# Reshaping a nanobody's interface with a peptidase M4 domain protein

Our target was a peptidase M4 C-terminal domain-containing protein from Actinomycetes: MHYSSGPLNHWFYLASEGSGAKTVNGVSSNSPTCNNKPVTGAGRDVAAKVWYATLTNELTSRSGYAEAREGAIRQAKAIYGKGSAQCTSVAAAFDGIAVPAGTQTCSN

Our starting binder was this nanobody: QVQLVESGGGLVQAGGSLRLSCAASERTDSFIIMGWFRQAPGKEREFVAAILIMFDYTDYADSVKGRFTISRDNNKNTISLQMNSLKPEDTAVYYCAANTEGSGRLKRGEPGHWGQGTQVTVSS

Predicted complex (target, then binder):
Amino acid sequence: MHYSSGPLNHWFYLASEGSGAKTVNGVSSNSPTCNNKPVTGAGRDVAAKVWYATLTNELTSRSGYAEAREGAIRQAKAIYGKGSAQCTSVAAAFDGIAVPAGTQTCSN
Amino acid sequence: QVQLVESGGGLVQAGGSLRLSCAASERTDSFIIMGWFRQAPGKEREFVAAILIMFDYTDYADSVKGRFTISRDNNKNTISLQMNSLKPEDTAVYYCAANTEGSGRLKRGEPGHWGQGTQVTVSS
Repeated sequence: MHYSSGPLNHWFYLASEGSGAKTVNGVSSNSPTCNNKPVTGAGRDVAAKVWYATLTNELTSRSGYAEAREGAIRQAKAIYGKGSAQCTSVAAAFDGIAVPAGTQTCSN
Repeated sequence: QVQLVESGGGLVQAGGSLRLSCAASERTDSFIIMGWFRQAPGKEREFVAAILIMFDYTDYADSVKGRFTISRDNNKNTISLQMNSLKPEDTAVYYCAANTEGSGRLKRGEPGHWGQGTQVTVSS
């Protein structure tokens, strides 16, 4: 993946901690979404595991954010199941950084 | 261009410990996954451990879980492999490996970059 790490860092925070004003380790923060919808975080371990699986199983040097989203949803379903809260958080976090949905959903 | 240089190999008695290091020549703002592979004489190169650099997520081969620890060192483009409770079966040439992007290719021994390797010999 040749894109900058800024948007993916934002995705990771949303998927792990969720959106909105929070205090994390004594530091106040506010993680807004581009679509004005909230994200429920699934925790750092879930976000990291899904991203690791996506990197190692799905992505190539030519992959962009759309391919990353498709792969991450496939991996979240494989690890946590269709319709899982973890998959929902992963997908919502991509929505929150304005990466459009493709064919993969947490239901299919 | 990423260059990887391993250090820290050597001869150690069974039950002992070694710490390997791998220095990468550059860091980029892109995602980096790094890892360790090993190859014993007459065997195929096998996966040992990987770390997702940005998020510190780690993965291990079953044969080394609980004994080996992969980590990032000192905010440099350096990773280490702490190897405890070494066994004669851990004897191998250990290779550092890296990709600037993820793929199943790293775990299948197909990273974009390899080091030259460092010998680890565990005597009984």

The site was largely helical. Target Y52 met residues from the binder's CDR1 and CDR2, target F12 and W51 offered CDR2 a hydrophobic patch, and CDR3 lay near target T56 and the loop beyond it. Numbering runs sequentially along each chain, without an antibody scheme.

Every structure and outcome that follows was computed, and none was measured.

## 1. A50→S

The A50→S variant's predicted affinity sank far below that of the starting design. In CDR2, A50 had rested against target Y52; with serine, the binder could not be placed reliably. Perhaps a hydroxyl was unwelcome in a snug, nonpolar contact. Alanine stayed.

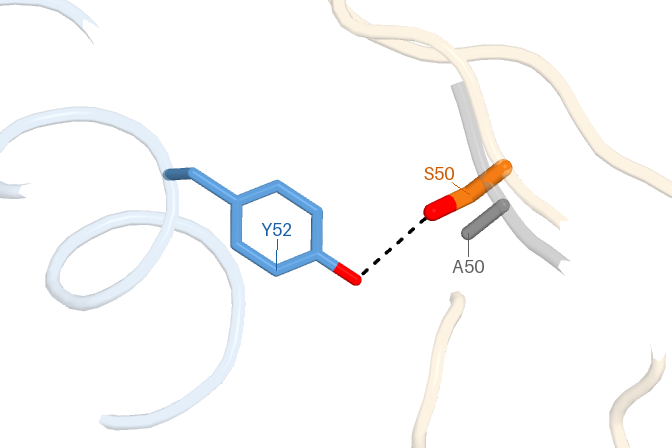
A50→S beside target Y52, with the old side chain gray, the new one orange and the target's residues blue. Here and below, any dashes link polar atoms that lie close in one sampled model; a bond that most other predictions lack is treated as absent in the text.

## 2. F55→W

The F55→W variant's modelled grip tightened, making it the running best. In CDR2, F55 had lain against target F12 and W51. Tryptophan kept both and reached L8, though the backbone hydrogen bond to target R44 disappeared. The larger ring plausibly covered the patch better. Elsewhere, binder I33 met target L55, and binder G104 switched its backbone hydrogen bond from target T56 to L59.

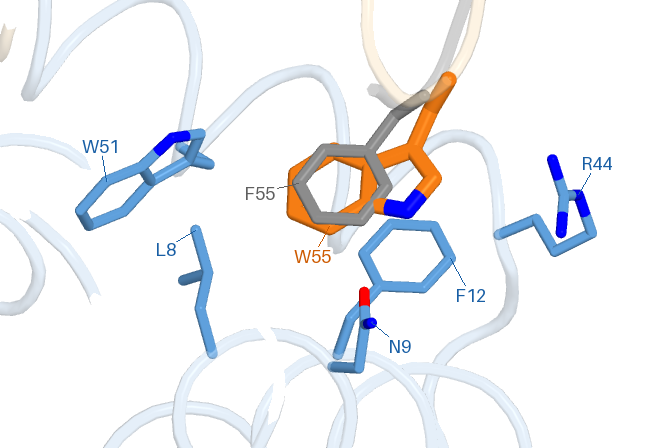
F55→W with target L8, F12, R44 and W51.

## 3. W55→E

As for W55→E, predicted binding was essentially unaffected, and tryptophan stayed. Glutamate gave up target L8 and W51, kept F12 and restored the backbone bond to R44. CDR3 also rearranged, with binder G102 bonding to target S61 instead of M1. These shifts may have offset the loss of the ring.

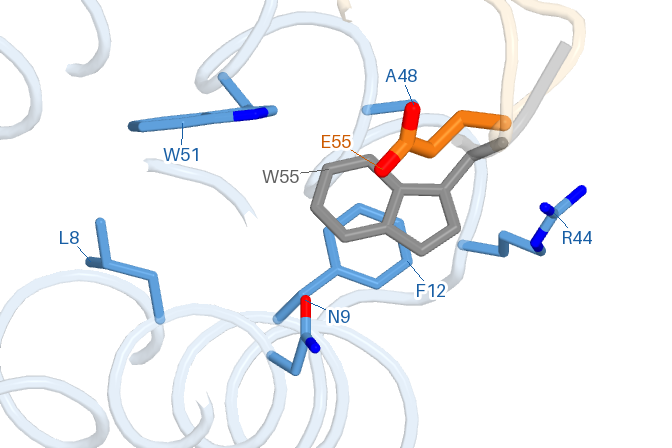
W55→E with target L8, F12, R44 and W51.

## 4. L52→F

Computed binding after L52→F deteriorated sharply. This CDR2 leucine had nestled against target W51 and Y52, and phenylalanine left no trustworthy arrangement to inspect. A rigid ring may have been too bulky there, so leucine remained.

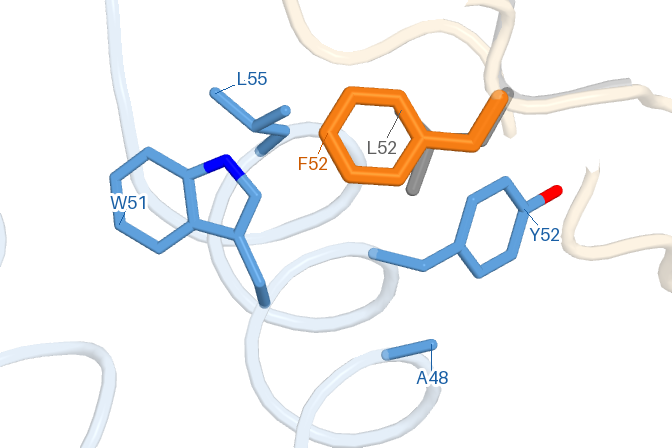
L52→F near target W51 and Y52.

## 5. A50→S

With W55 now present, the A50→S variant's expected affinity fell far below the running best. Again a dependable model was lacking once the alanine against target Y52 was replaced. The tryptophan had not made serine tolerable, and A50 stayed.

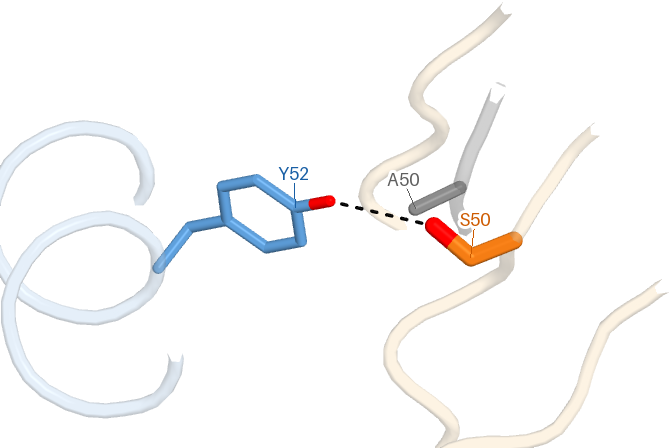
A50→S next to target Y52.

## 6. Y57→W

The Y57→W variant's predicted grip loosened, so tyrosine was retained. Either ring at this CDR2 position lay across target A48, K49 and Y52, so the extra bulk found no new partner. Binder G102 lost its backbone bond to target M1, but other contacts appeared, leaving the cause unclear.

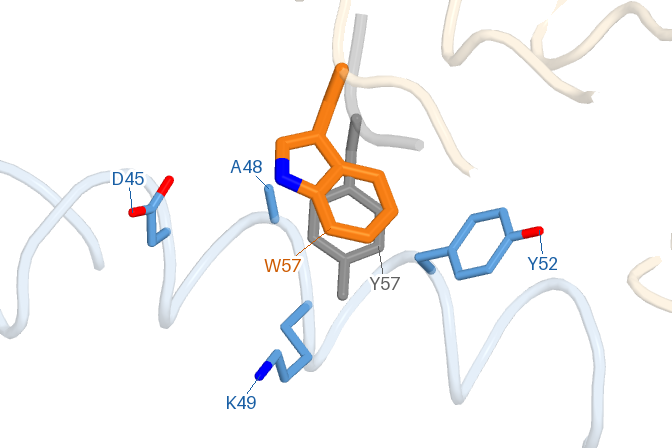
Y57→W with target A48, K49 and Y52.

## 7. R105→Y

In the case of R105→Y, modelled binding hardly changed, and arginine stayed. In CDR3, R105 had only grazed target T56, N57 and L59, whereas tyrosine settled against T60 and S61. Binder R108 gained hydrogen bonds to the target backbone while binder G102 and G104 lost theirs, apparently an even trade.

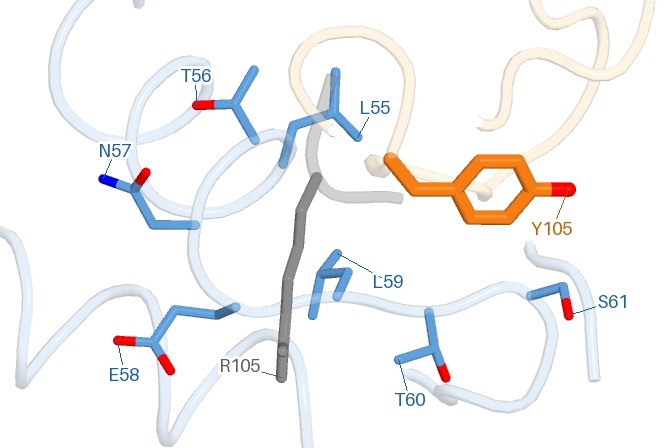
R105→Y along target residues L55 through S61.

## 8. I33→D

Predicted binding after I33→D improved greatly, and this became the running best. In CDR1, isoleucine had made nonpolar contact with target Y52 and L55. Aspartate stayed against Y52 and hydrogen-bonded to it, while binder D59 gave up its own bond to that tyrosine.

A tyrosine hydroxyl pairs well with a carboxylate, and position 33 may have offered the better geometry. Wider shifts could also have helped: binder W55 gained contact with target A48 and a hydrogen bond to N9.

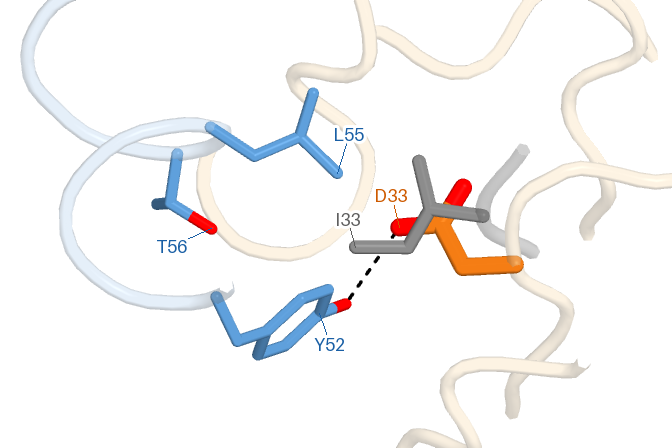
I33→D with target Y52, L55 and T56.

## 9. D59→F

The D59→F variant's computed affinity dropped below the running best, so aspartate stayed. In CDR2, D59 had leaned on target Y52; phenylalanine reached A48 and K49 as well. But binder Y57 lost target K49 and Y52, and binder W55 lost target A48. The new ring seemed to displace useful neighbours.

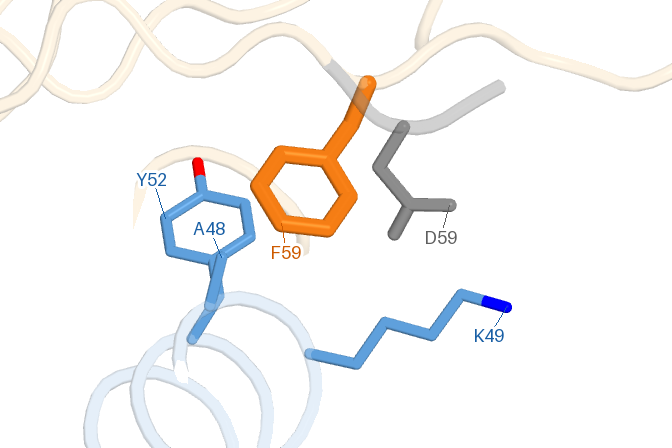
D59→F with target A48, K49 and Y52.

## 10. R105→Y

With D33 in place, the R105→Y variant's modelled grip weakened. By now R105 was hydrogen-bonded to the backbone of target L59, which tyrosine merely brushed. Binder R108 again gained hydrogen bonds to the target backbone. The same substitution had been neutral earlier, probably because arginine then had no bond to lose. R105 was kept.

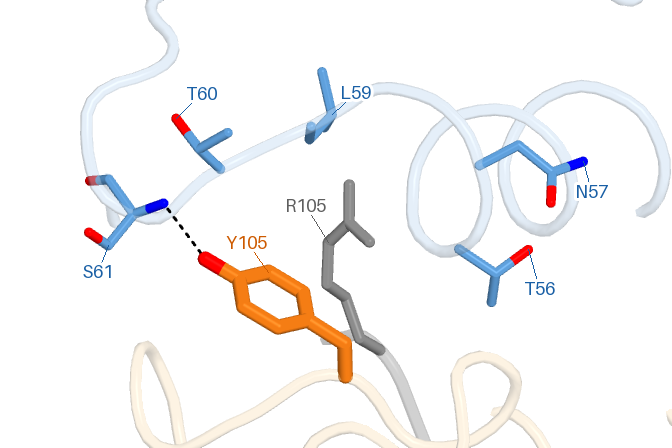
R105→Y near target T56, L59, T60 and S61.

## 11. R105→K

With R105→K, predicted binding was about the same, and the running best stood. Lysine preserved the hydrogen bond to the backbone of target L59, suggesting that either long, positively charged donor could serve.

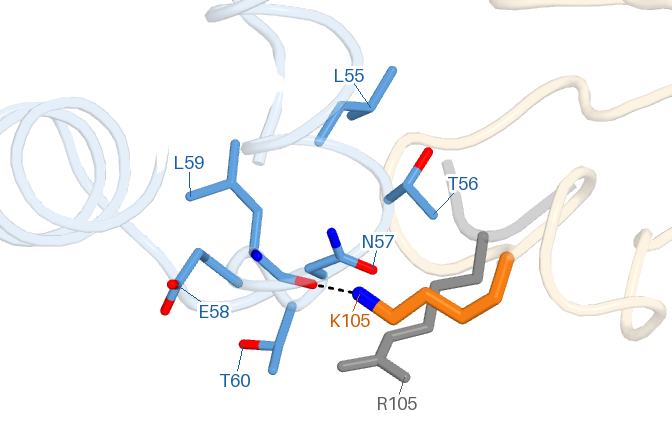
R105→K along target residues L55 through T60.

## 12. W55→G

Computed binding after W55→G deteriorated severely. Tryptophan had engaged target L8, N9, F12, A48 and W51; glycine only skimmed the surface. Binder M54 moved onto target F12 and W51, but binder D33 and A50 both lost target Y52. Removing the side chain apparently unsettled the wider interface, and W55 stayed.

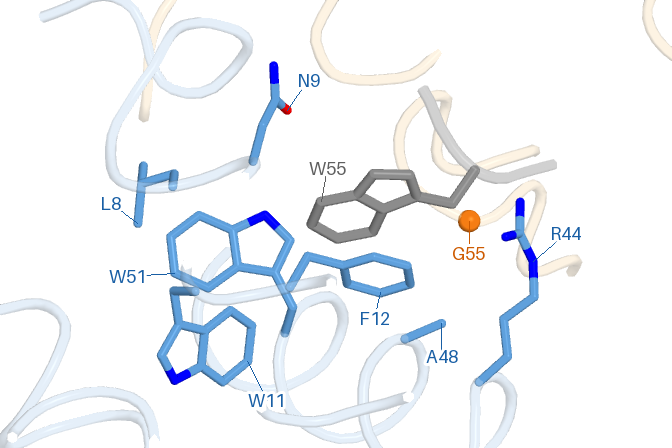
W55→G with target L8, N9, F12, A48 and W51.

## 13. G104→R

The G104→R variant's predicted affinity fell far below the running best. In CDR3, glycine had sat lightly by target L55 and T56, and arginine found no lasting partner. The contacts did not explain so large a loss, though the loop may have needed glycine's small size or backbone freedom. Glycine remained.

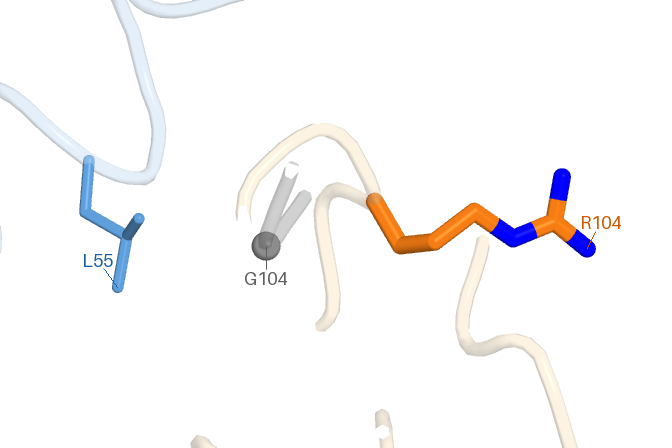
G104→R near target L55.

## 14. A50→G

The A50→G variant's expected grip loosened greatly, and alanine was kept. Without its methyl group, position 50 no longer held against target Y52. Taken with serine, this suggested a space suited to a small nonpolar side chain.

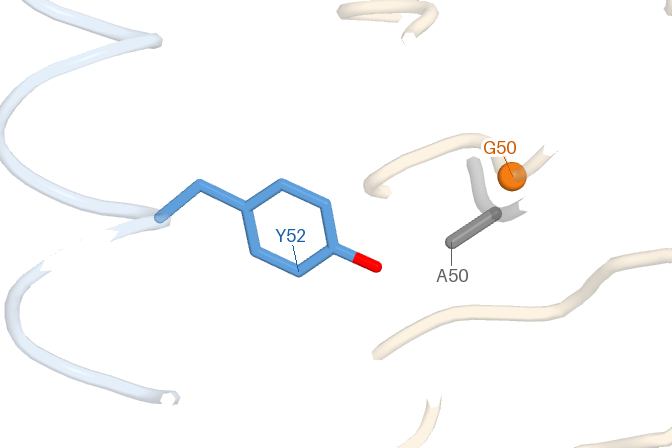
A50→G beside target Y52.

## 15. W55→Y

As for W55→Y, modelled binding suffered, so tryptophan stayed. Tyrosine kept target F12 and the hydrogen bond to N9, and added a backbone bond to R44, but lost L8, A48 and W51. Binder M54 also lost target L8. In this background, tryptophan's broader coverage seemed to matter.

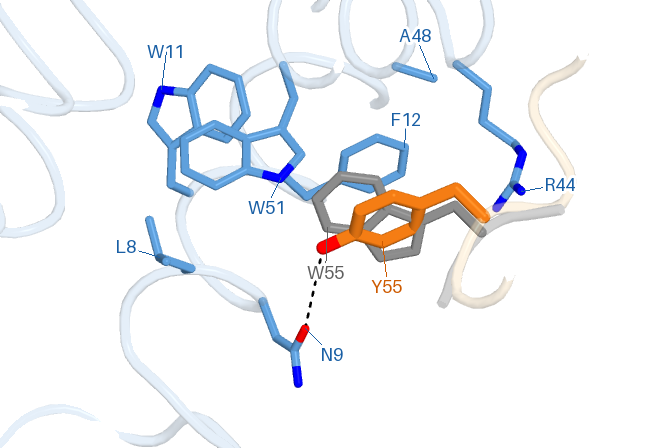
W55→Y with target L8, N9, F12, R44, A48 and W51.

## 16. D59→W

Predicted binding after D59→W deteriorated drastically. Aspartate had sat against target Y52, and tryptophan yielded no credible bound arrangement. As with phenylalanine, crowding was a plausible cause, and D59 remained.

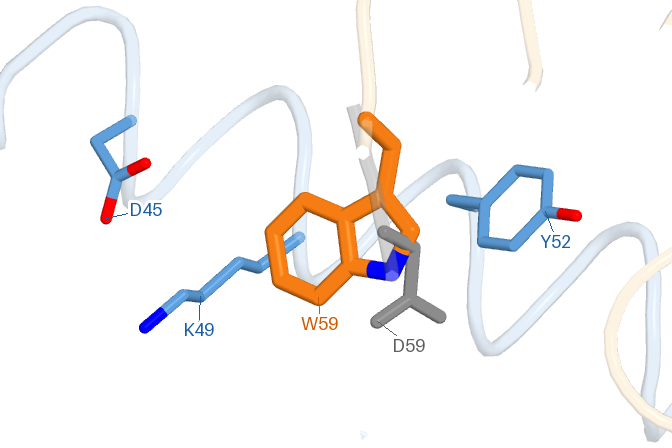
D59→W with target D45, K49 and Y52.

## What this target wants

The best design overall was variant 8, which carried F55→W and I33→D and was predicted to bind far better than the start, with a confidently modelled interface.

Its sequence was: QVQLVESGGGLVQAGGSLRLSCAASERTDSFIDMGWFRQAPGKEREFVAAILIMWDYTDYADSVKGRFTISRDNNKNTISLQMNSLKPEDTAVYYCAANTEGSGRLKRGEPGHWGQGTQVTVSS

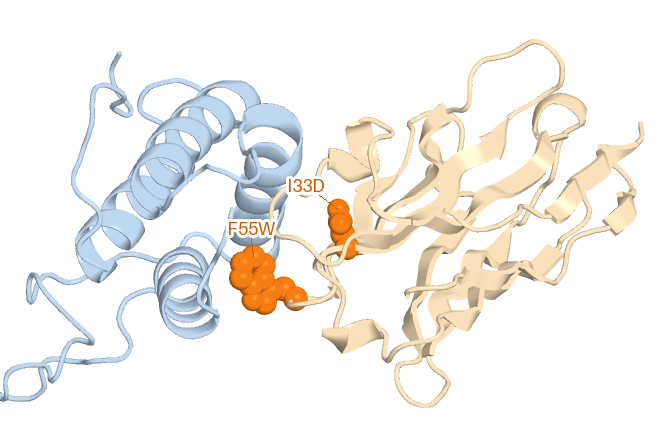
The final complex, with the target pale blue, the binder pale orange, and the I33→D and F55→W side chains as orange spheres.

The predictions favored a binder that surrounded target Y52, using a hydrogen-bonding aspartate at 33, alanine at 50, leucine at 52, tyrosine at 57 and a compact aspartate at 59. At binder position 55 they favored tryptophan, spanning target L8, F12, A48 and W51 and bonding to N9, although glutamate had matched it before D33 arrived. In CDR3 they favored glycine at 104, and arginine or lysine at 105 to reach the backbone of target L59.

They argued against serine or glycine at binder position 50, bulkier aromatics at 52, 57 or 59, and arginine at 104. Once D33 was present, they also disfavored glycine or tyrosine at 55 and tyrosine at 105.